The surface this nanobody covers is a patch of helices and the short loops between them, where leucines and exposed backbone sit among charged side chains. It belongs to a probable redox protein of the C_GCAxxG_C_C family, from Bacillota.

Target sequence: MSKDALQVVALHSEGGINCSQAMLSVYGKYFGMPKELAIKVAAAFGGGMGGMGKTCGAVTGAFLVLGLTYEIGNPQSRSEIYGLVKEFTKRFIDLHGSISCTELLGYDMSTEEGMKTIKEKGLTKNICPGLDQSAAEILEELLAGKL

Starting nanobody: EVQLQASGGGLVQAGGSLRLSCAASGRTEDIFAVAWFRQAPGKEREFVTAIRWNVGSTSYTDSVKGRFTISRDNAKNTVYLEMNSLKPEDTAVYYCATIDVGKPYSITDLSSYDYWGQGTQVTVSS

Here is the predicted structure of the unmutated complex.
């Protein structure tokens, strides 16, 4: 596991921020993004986007980083970023079977019953670090030479 | 502890169909996912498909998408693999396996799977 991937996991598990915030704050620095701005920009994407159990924050955080590769004045930037998003998603799904927080954890945190089970079984604590690591490693492979 | 019994294999001509079953018993409340893996002669065991126990979502390796369907019978604690449009390349011993709830995993990684059934042979002739 790379130094940056370790930092994403540590910030998410112990740093009091969500996985999207951790991803963007660690990798955004390579594109000149201040850490404080990264934390604000990514804040909404925890808990599968605002606690809705939808797209995993490690995935949305990676998408935010991919967006930072946009080159103003390059007509190909949009199609290139969309290609990276599709490739990231394919690799993440190949490993974990989904990008949905609900599917990845096996329970829906947006419901009282699902959240109760997630807390009782420690699912975010036990599962999310591996998701963070996978997202960081895929991102590093796709952005080799830019980080 | 979870016990798994795989069955339904056999010999079929190319283009044919088979249905495999994986019956789970024991502590089935601990199951997060059930997957099928296969091992052709002289090759390593490889991921085919999985279903998430509680939420019902499915995953497929690319070579079987559109031909194979995994499903669960809630009443029987049994997972099925419907295999259609079979090809000689699908010939293998098929194994079902489970991942326990609440631990780190990769859905396609053999080392993530806690319990394994005995294999069932699928042979596809041309």
């Amino acid at each position: 596991m790379s130094k940056d991937a370790l930092q994403v996991v540590a910030l998410h598990s112990e740093g009091g921020i969500n996985c999207s915030q951790a991803m963007l704050s660690v990798y955004g620095k390579y594109f000149g993004m201040p850490k404080e701005l990264a934390i604000k920009v990514a804040a909404a994407f925890g808990g599968g986007m605002g606690g809705m159990g939808k797209t995993c924050g490690a995935v949305t955080g990676a998408f935010l980083v991919l967006g930072l590769t946009y080159e103003i004045g390059n007509p190909q930037s949009r199609s290139e970023i969309y290609g990276l998003v599709k490739e990231f998603t394919k690799r993440f799904i190949d490993l974990h079977g989904s990008i949905s927080c609900t599917e990845l954890l096996g329970y829906d945190m947006s419901t009282e019953e699902g959240m109760k089970t997630i807390k009782e079984k420690g699912l975010t604590k036990n599962i999310c670090p591996g998701l963070d690591q996978s997202a960081a490693e895929i991102l590093e492979e796709l952005l080799a030479g830019k980080l | 502890e979870v016990q798994l019994q795989a069955s339904g294999g056999g010999l079929v001509q190319a283009g044919g169909s088979l249905r495999l079953s994986c019956a789970a018993s024991g502590r089935t409340e601990d199951i997060f996912a059930v997957a099928w893996f296969r091992q052709a002669p002289g090759k390593e065991r490889e991921f085919v498909t999985a279903i998430r126990w509680n939420v019902g979502s499915t995953s497929y390796t690319d070579s079987v998408k559109g031909r194979f369907t995994i499903s669960r019978d809630n009443a029987k604690n049994t997972v099925y693999l419907e295999m259609n449009s079979l090809k000689p390349e699908d010939t293998a011993v098929y194994y079902c396996a489970t991942i326990d709830v609440g631990k780190p995993y990769s859905i396609t990684d053999l080392s993530s799977y806690d319990y394994w059934g005995q294999g069932t042979q699928v042979t596809v002739s041309s």

Every structure and outcome here is computed, with no binding experiment behind it. Each step mutates the best design so far, called the parent. Positions are counted straight along each chain, without an antibody numbering scheme, and residues belong to the nanobody unless marked as the target's.

Step one changes V to L at position 55 in CDR2 and T to I at position 108 in CDR3. Predicted affinity improves greatly over the starting design. V55 rests against target E103 and G106, and the longer leucine also reaches target T102. Position 108 trades a hydrogen bond to the backbone of target D94 for a light touch on target D94 and L95. Extra nonpolar contact may explain the gain, though the two effects can't be separated. Both mutations carry forward.

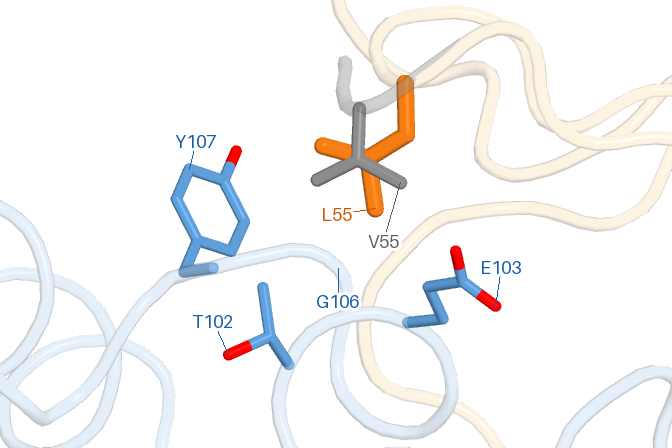
V to L at position 55, with the old side chain in gray, the new one in orange, and target T102, E103, G106 and Y107 in blue. Each close-up shows one of several predicted models, with close polar atoms joined by dashes; the discussion ignores those that don't recur across predictions.

Step two, E to D at position 29 in CDR1 and S to R at position 106 in CDR3, is predicted to boost binding. Neither residue at 29 makes lasting contact. S106 hydrogen-bonds to the backbone of target L95, whereas arginine lies against that leucine, hydrogen-bonds to target S134 and forms a salt bridge with target E137. Its long stem and charged tip seem to suit this mixed surface, although S59 loses its bond to target G97. This becomes the parent.

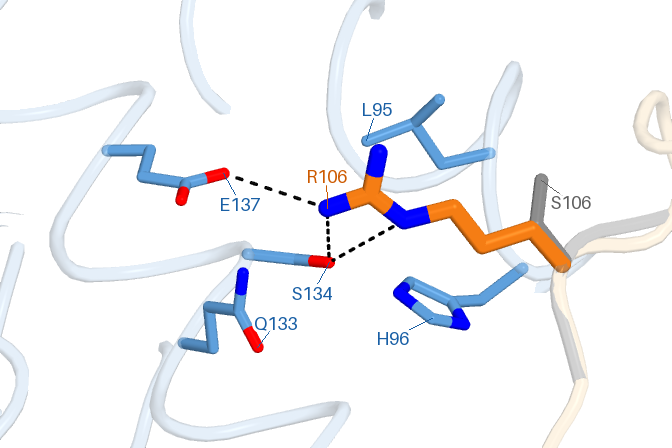
S to R at position 106, beside target L95, S134 and E137.

Step three makes R to H at position 52 in CDR2 and R to Y at position 106, and the modelled nanobody binds much more loosely. Histidine keeps the arginine's contacts with target E103 but loses target H96 and G97. Tyrosine leans on target L95 and H96, giving up the hydrogen bond and salt bridge of R106, and I107 loses contact with target G97. Either mutation could be responsible, and neither is kept.

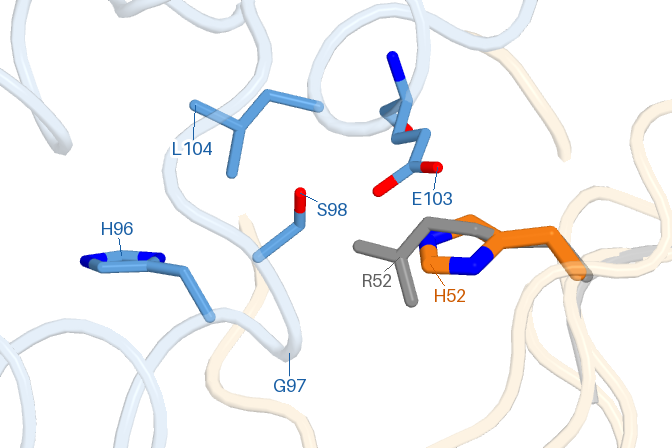
R to H at position 52, near target H96, G97 and E103.

Step four pairs A to L at position 33 in CDR1 with R to N at position 52. Computed affinity improves over the parent. Position 33 has no stable contact before or after, and asparagine retains only the hydrogen bond to the backbone of target E103. V101 shifts from target K121 to L123, and I107 again lets go of target G97. These contacts don't explain the gain, but they show that R52 is replaceable, which casts suspicion on position 106 in step three. Both mutations join the parent.

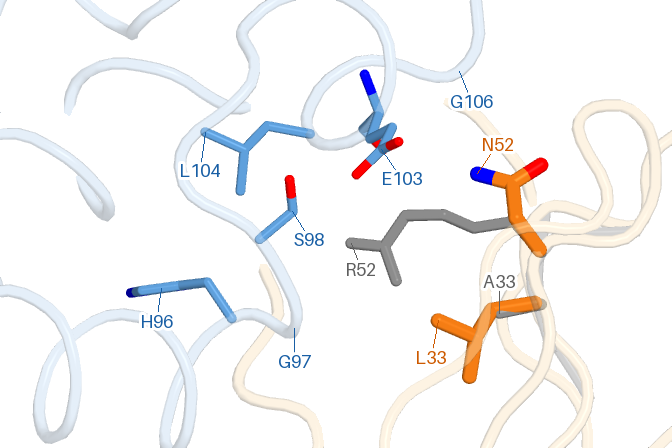
R to N at position 52 and A to L at position 33, with target H96, G97, E103 and L104.

Step five, N to F at position 54 in CDR2 and K to W at position 103 in CDR3, is predicted to compromise binding badly. N54 only grazes target Y107 in the parent, while phenylalanine settles on target T102. Nearby contacts rearrange, and L55 loses target G106. Lysine and tryptophan both just brush target I127, so the large ring seems to bury little of itself there. The parent stays.

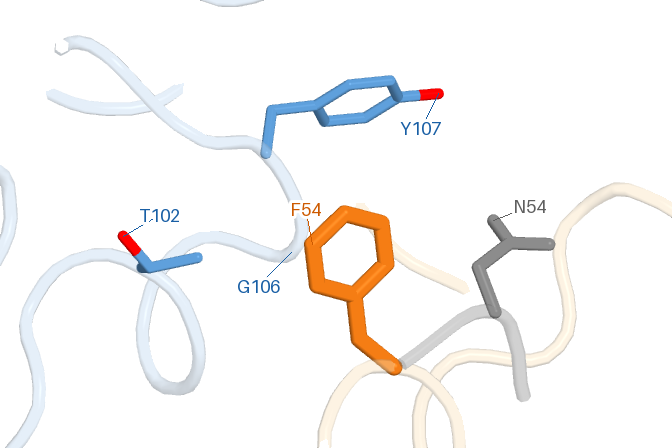
N to F at position 54, near target T102, G106 and Y107.

With step six, F to Y at position 32 in CDR1 and N to R at position 54, the nanobody is expected to bind far more weakly. F32 lies against target L104, L105 and G106. Tyrosine keeps the glycine contact but exchanges the leucine packing for hydrogen bonds to the backbone of target E103 and L104. Arginine bonds to the backbone of target G106 and rests on target Y107, which V101 leaves. Polar groups must shed water to make such bonds, so these may not repay the lost packing. Both mutations are dropped.

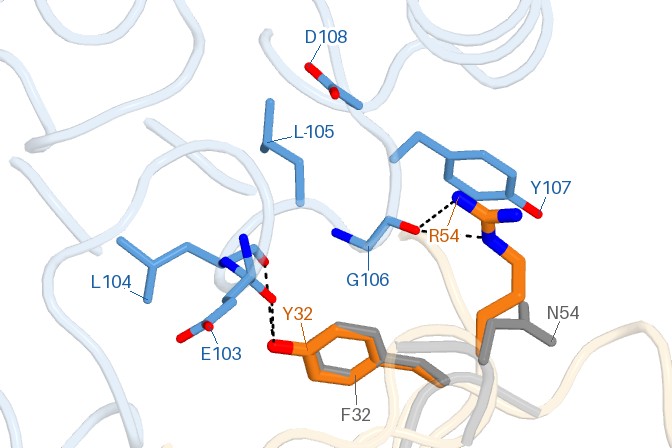
F to Y at position 32 and N to R at position 54, along target E103 through D108.

Step seven changes L to F at position 55 and V to S at position 101 in CDR3. In silico, affinity is on par with the parent. Phenylalanine covers the leucine's three partners and adds target Y107. Serine only skims target Y107 and L123, where valine sits snugly, while D30 gains a salt bridge to target K121. Gains and losses may cancel, and the parent is retained.

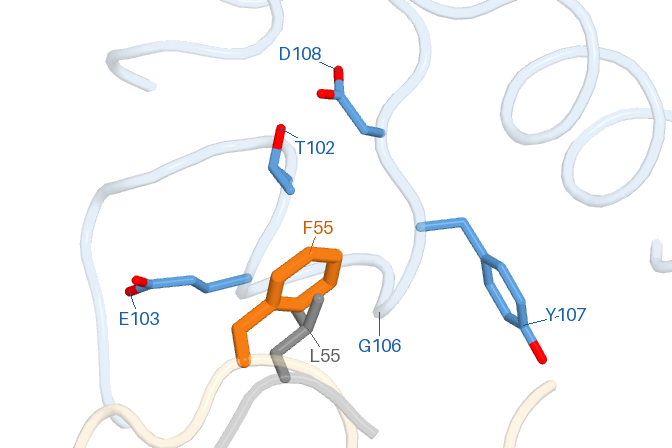
L to F at position 55, beside target T102, E103, G106 and Y107.

Step eight, S to K at position 59 in CDR2 and I back to T at position 108, sharply weakens predicted binding. S59 hardly reaches target G97, while lysine contacts target I93 and forms a salt bridge with target D94. However, the bridge between framework D62 and target K90 disappears. Threonine also gives up the packing that I108 now makes on target L95. The new charge pair apparently can't cover these losses, and the variant is set aside.

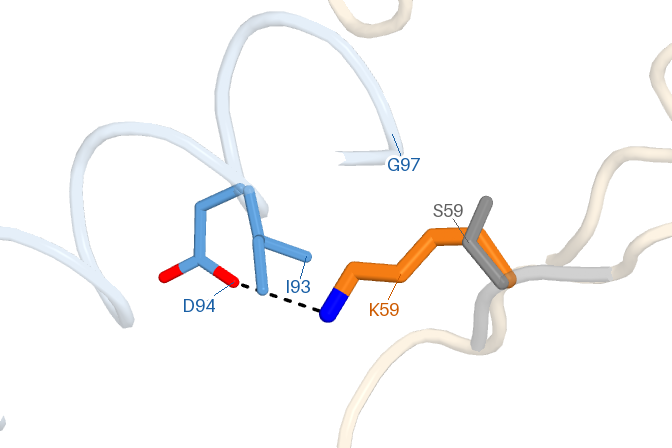
S to K at position 59, near target I93, D94 and G97.

After step nine, K to Y at position 103 and I to L at position 107 in CDR3, the modelled grip is much looser. Position 103 still only brushes target I127. Leucine preserves the backbone-to-backbone hydrogen bond with target L95 and spreads its packing from target H96 to L95 and G97, but I108 loses its own hold on target L95. One side chain may be gaining at its neighbor's expense. The parent is unchanged.

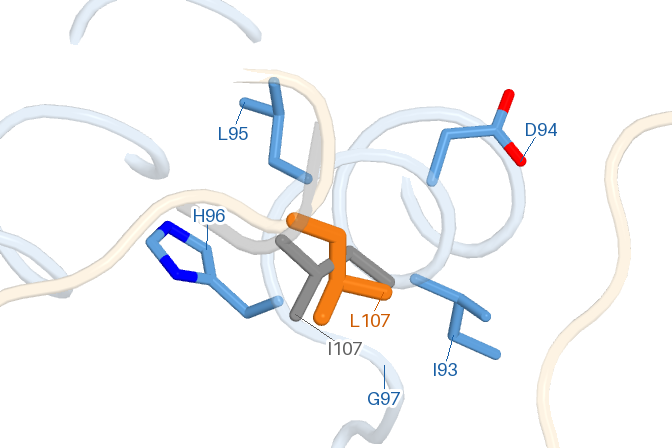
I to L at position 107, against target L95, H96 and G97.

Step ten combines F to L at position 32 with I to Y at position 108. Computed affinity falls far below the parent's. The smaller leucine makes only glancing contact with the stretch that F32 covers, and tyrosine leaves target L95 for a faint touch on target D94. R106 also loses its salt bridge. With two nonpolar contacts weakened, a poorer fit seems likely despite new hydrogen bonds from S57 to target E103. Neither mutation is kept.

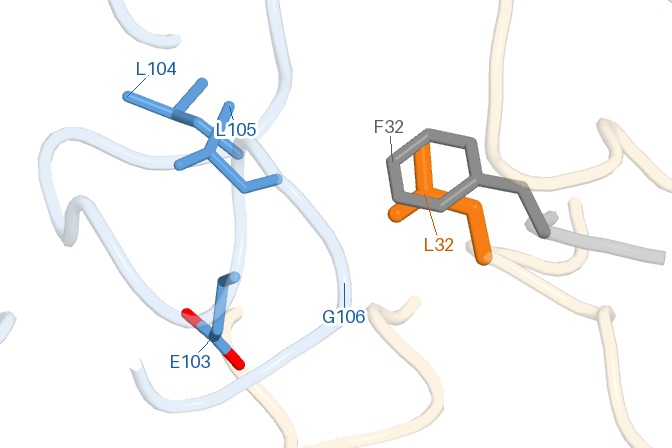
F to L at position 32, beside target E103, L104, L105 and G106.

Step eleven, Y to T at position 105 in CDR3 and I to L at position 107, is predicted to damage binding severely. In the parent, Y105 lies against target H96, bonds to it through its own backbone, and also bonds to the backbone of target L104. I107 holds target L95 and H96. The variant yields no reliable bound structure, so its contacts are unknown. Losing the ring may matter, but L107 also appears in the unsuccessful ninth step. The parent stands.

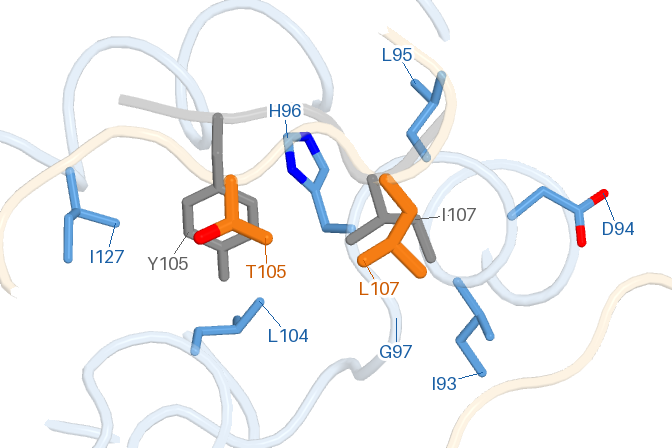
I to L at position 107 and Y to T at position 105, with target L95, H96, L104 and I127.

Step twelve brings G to D at position 102 in CDR3 and Y to R at position 105, and the nanobody is expected to bind far more loosely. The parent's G102 hydrogen-bonds through its backbone to target N126, while Y105 spans target H96 and L104. Again the variant's placement is too uncertain to read. The loop may need glycine's flexibility, tyrosine's ring or both. These mutations are discarded.

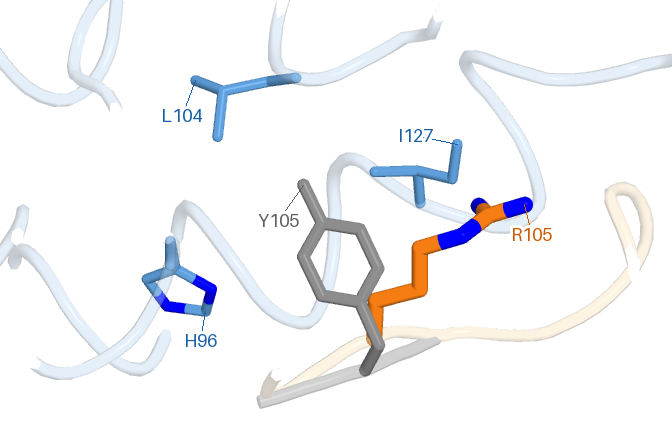
Y to R at position 105, near target H96, L104 and I127.

Step thirteen changes D to G at position 30 in CDR1 and I to R at position 107. Predicted affinity declines steeply. Glycine loses a marginal contact with target K121. Arginine keeps the isoleucine's contacts, reaches target G97 and adds hydrogen bonds to the backbone of target I93 and D94. The contacts alone don't account for the decline, though partly burying a charge could be costly. The parent remains.

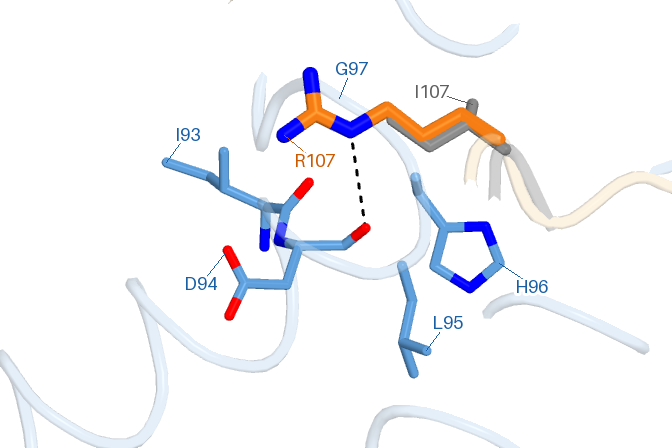
I to R at position 107, along target I93 through G97.

Step fourteen, R to V at position 106 and I to S at position 107, greatly reduces computed binding. Valine still touches target L95 but can't make the arginine's polar links to target S134 and E137. Serine keeps the isoleucine's partners and adds a bond to the backbone of target H96, though with much less nonpolar surface. F32 also slips off target L105. Either mutation could contribute, and neither carries forward.

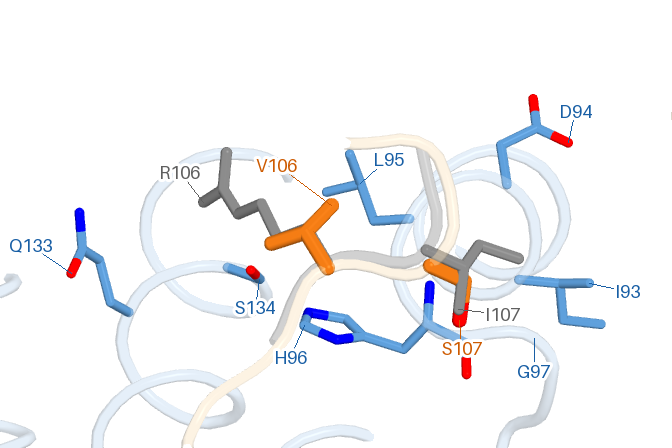
I to S at position 107 and R to V at position 106, with target L95, H96 and S134.

With step fifteen, L to I at position 55 and S to I at position 57 in CDR2, the modelled nanobody holds on much more weakly. I55 keeps target E103 but loses target T102 and G106, while position 57 contacts target E103 as before. V101 comes away from target Y107 and L123. Two side chains that branch next to the backbone may fit this loop poorly. The parent is kept.

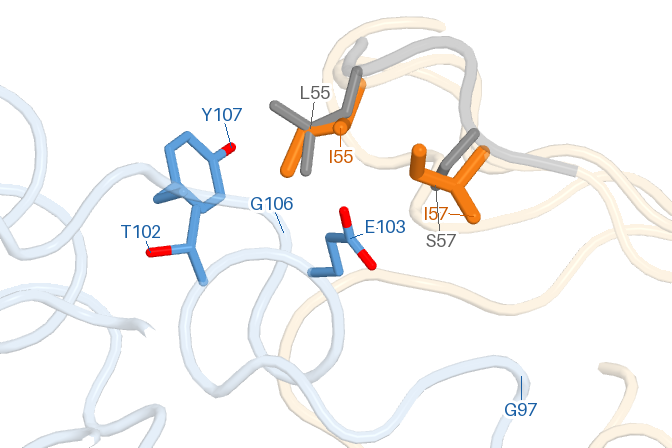
L to I at position 55 and S to I at position 57, near target T102, E103 and G106.

Step sixteen takes L back to V at position 55 and changes S to G at position 59. In silico, affinity declines relative to the parent. Valine reaches target T102 and G106 but misses target E103, and glycine loses a faint contact with target G97. Although N54 gains a hydrogen bond to target Y107, the shorter side chain at 55 seems unable to span its patch. The mutations are not adopted.

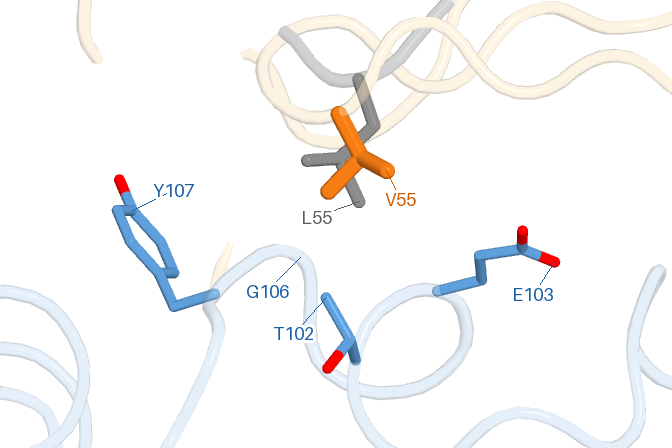
L to V at position 55, beside target T102, E103, G106 and Y107.

The best design is therefore the one from step four, predicted to bind far better than the start and with a confidently modelled interface. Its new residues are D29, L33, N52, L55, R106 and I108.

Final nanobody: EVQLQASGGGLVQAGGSLRLSCAASGRTDDIFLVAWFRQAPGKEREFVTAINWNLGSTSYTDSVKGRFTISRDNAKNTVYLEMNSLKPEDTAVYYCATIDVGKPYRIIDLSSYDYWGQGTQVTVSS

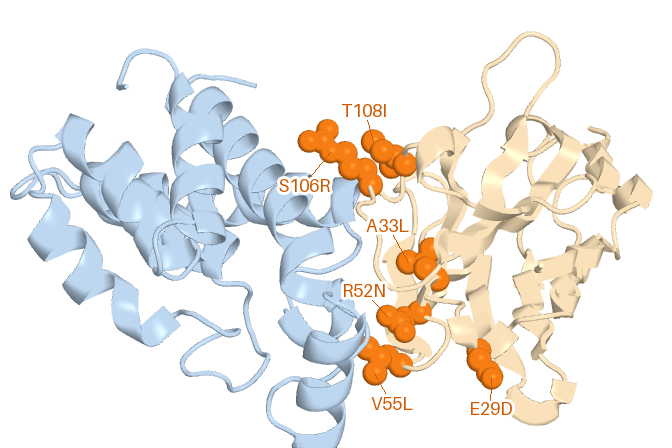
The final complex, with the target in pale blue, the nanobody in pale orange and the side chains that differ from the start as orange spheres.

So what does this target want? Mutations always come in pairs here, so preferences at single positions are inferences. Along target T102 to Y107, the predictions favor nonpolar side chains with enough reach: phenylalanine at 32, leucine or perhaps phenylalanine at 55, and valine at 101, which also meets target L123. The modest polar residues N52 and S57 suffice beside target E103.

Around target L95 and H96, they favor tyrosine at 105 and isoleucines at 107 and 108, supported by backbone hydrogen bonds. Arginine at 106 supplies the length and charge to reach target S134 and E137. G102 bonding to target N126 and D62 pairing with target K90 complete the interface.

The predictions disfavor the variants that replace F32 or any of residues 105 to 108, put valine or isoleucine at 55, or add bulk at 54 and 103. Several of these gain hydrogen bonds or a salt bridge and still fare worse, so a new polar contact is best weighed against the packing it may disturb.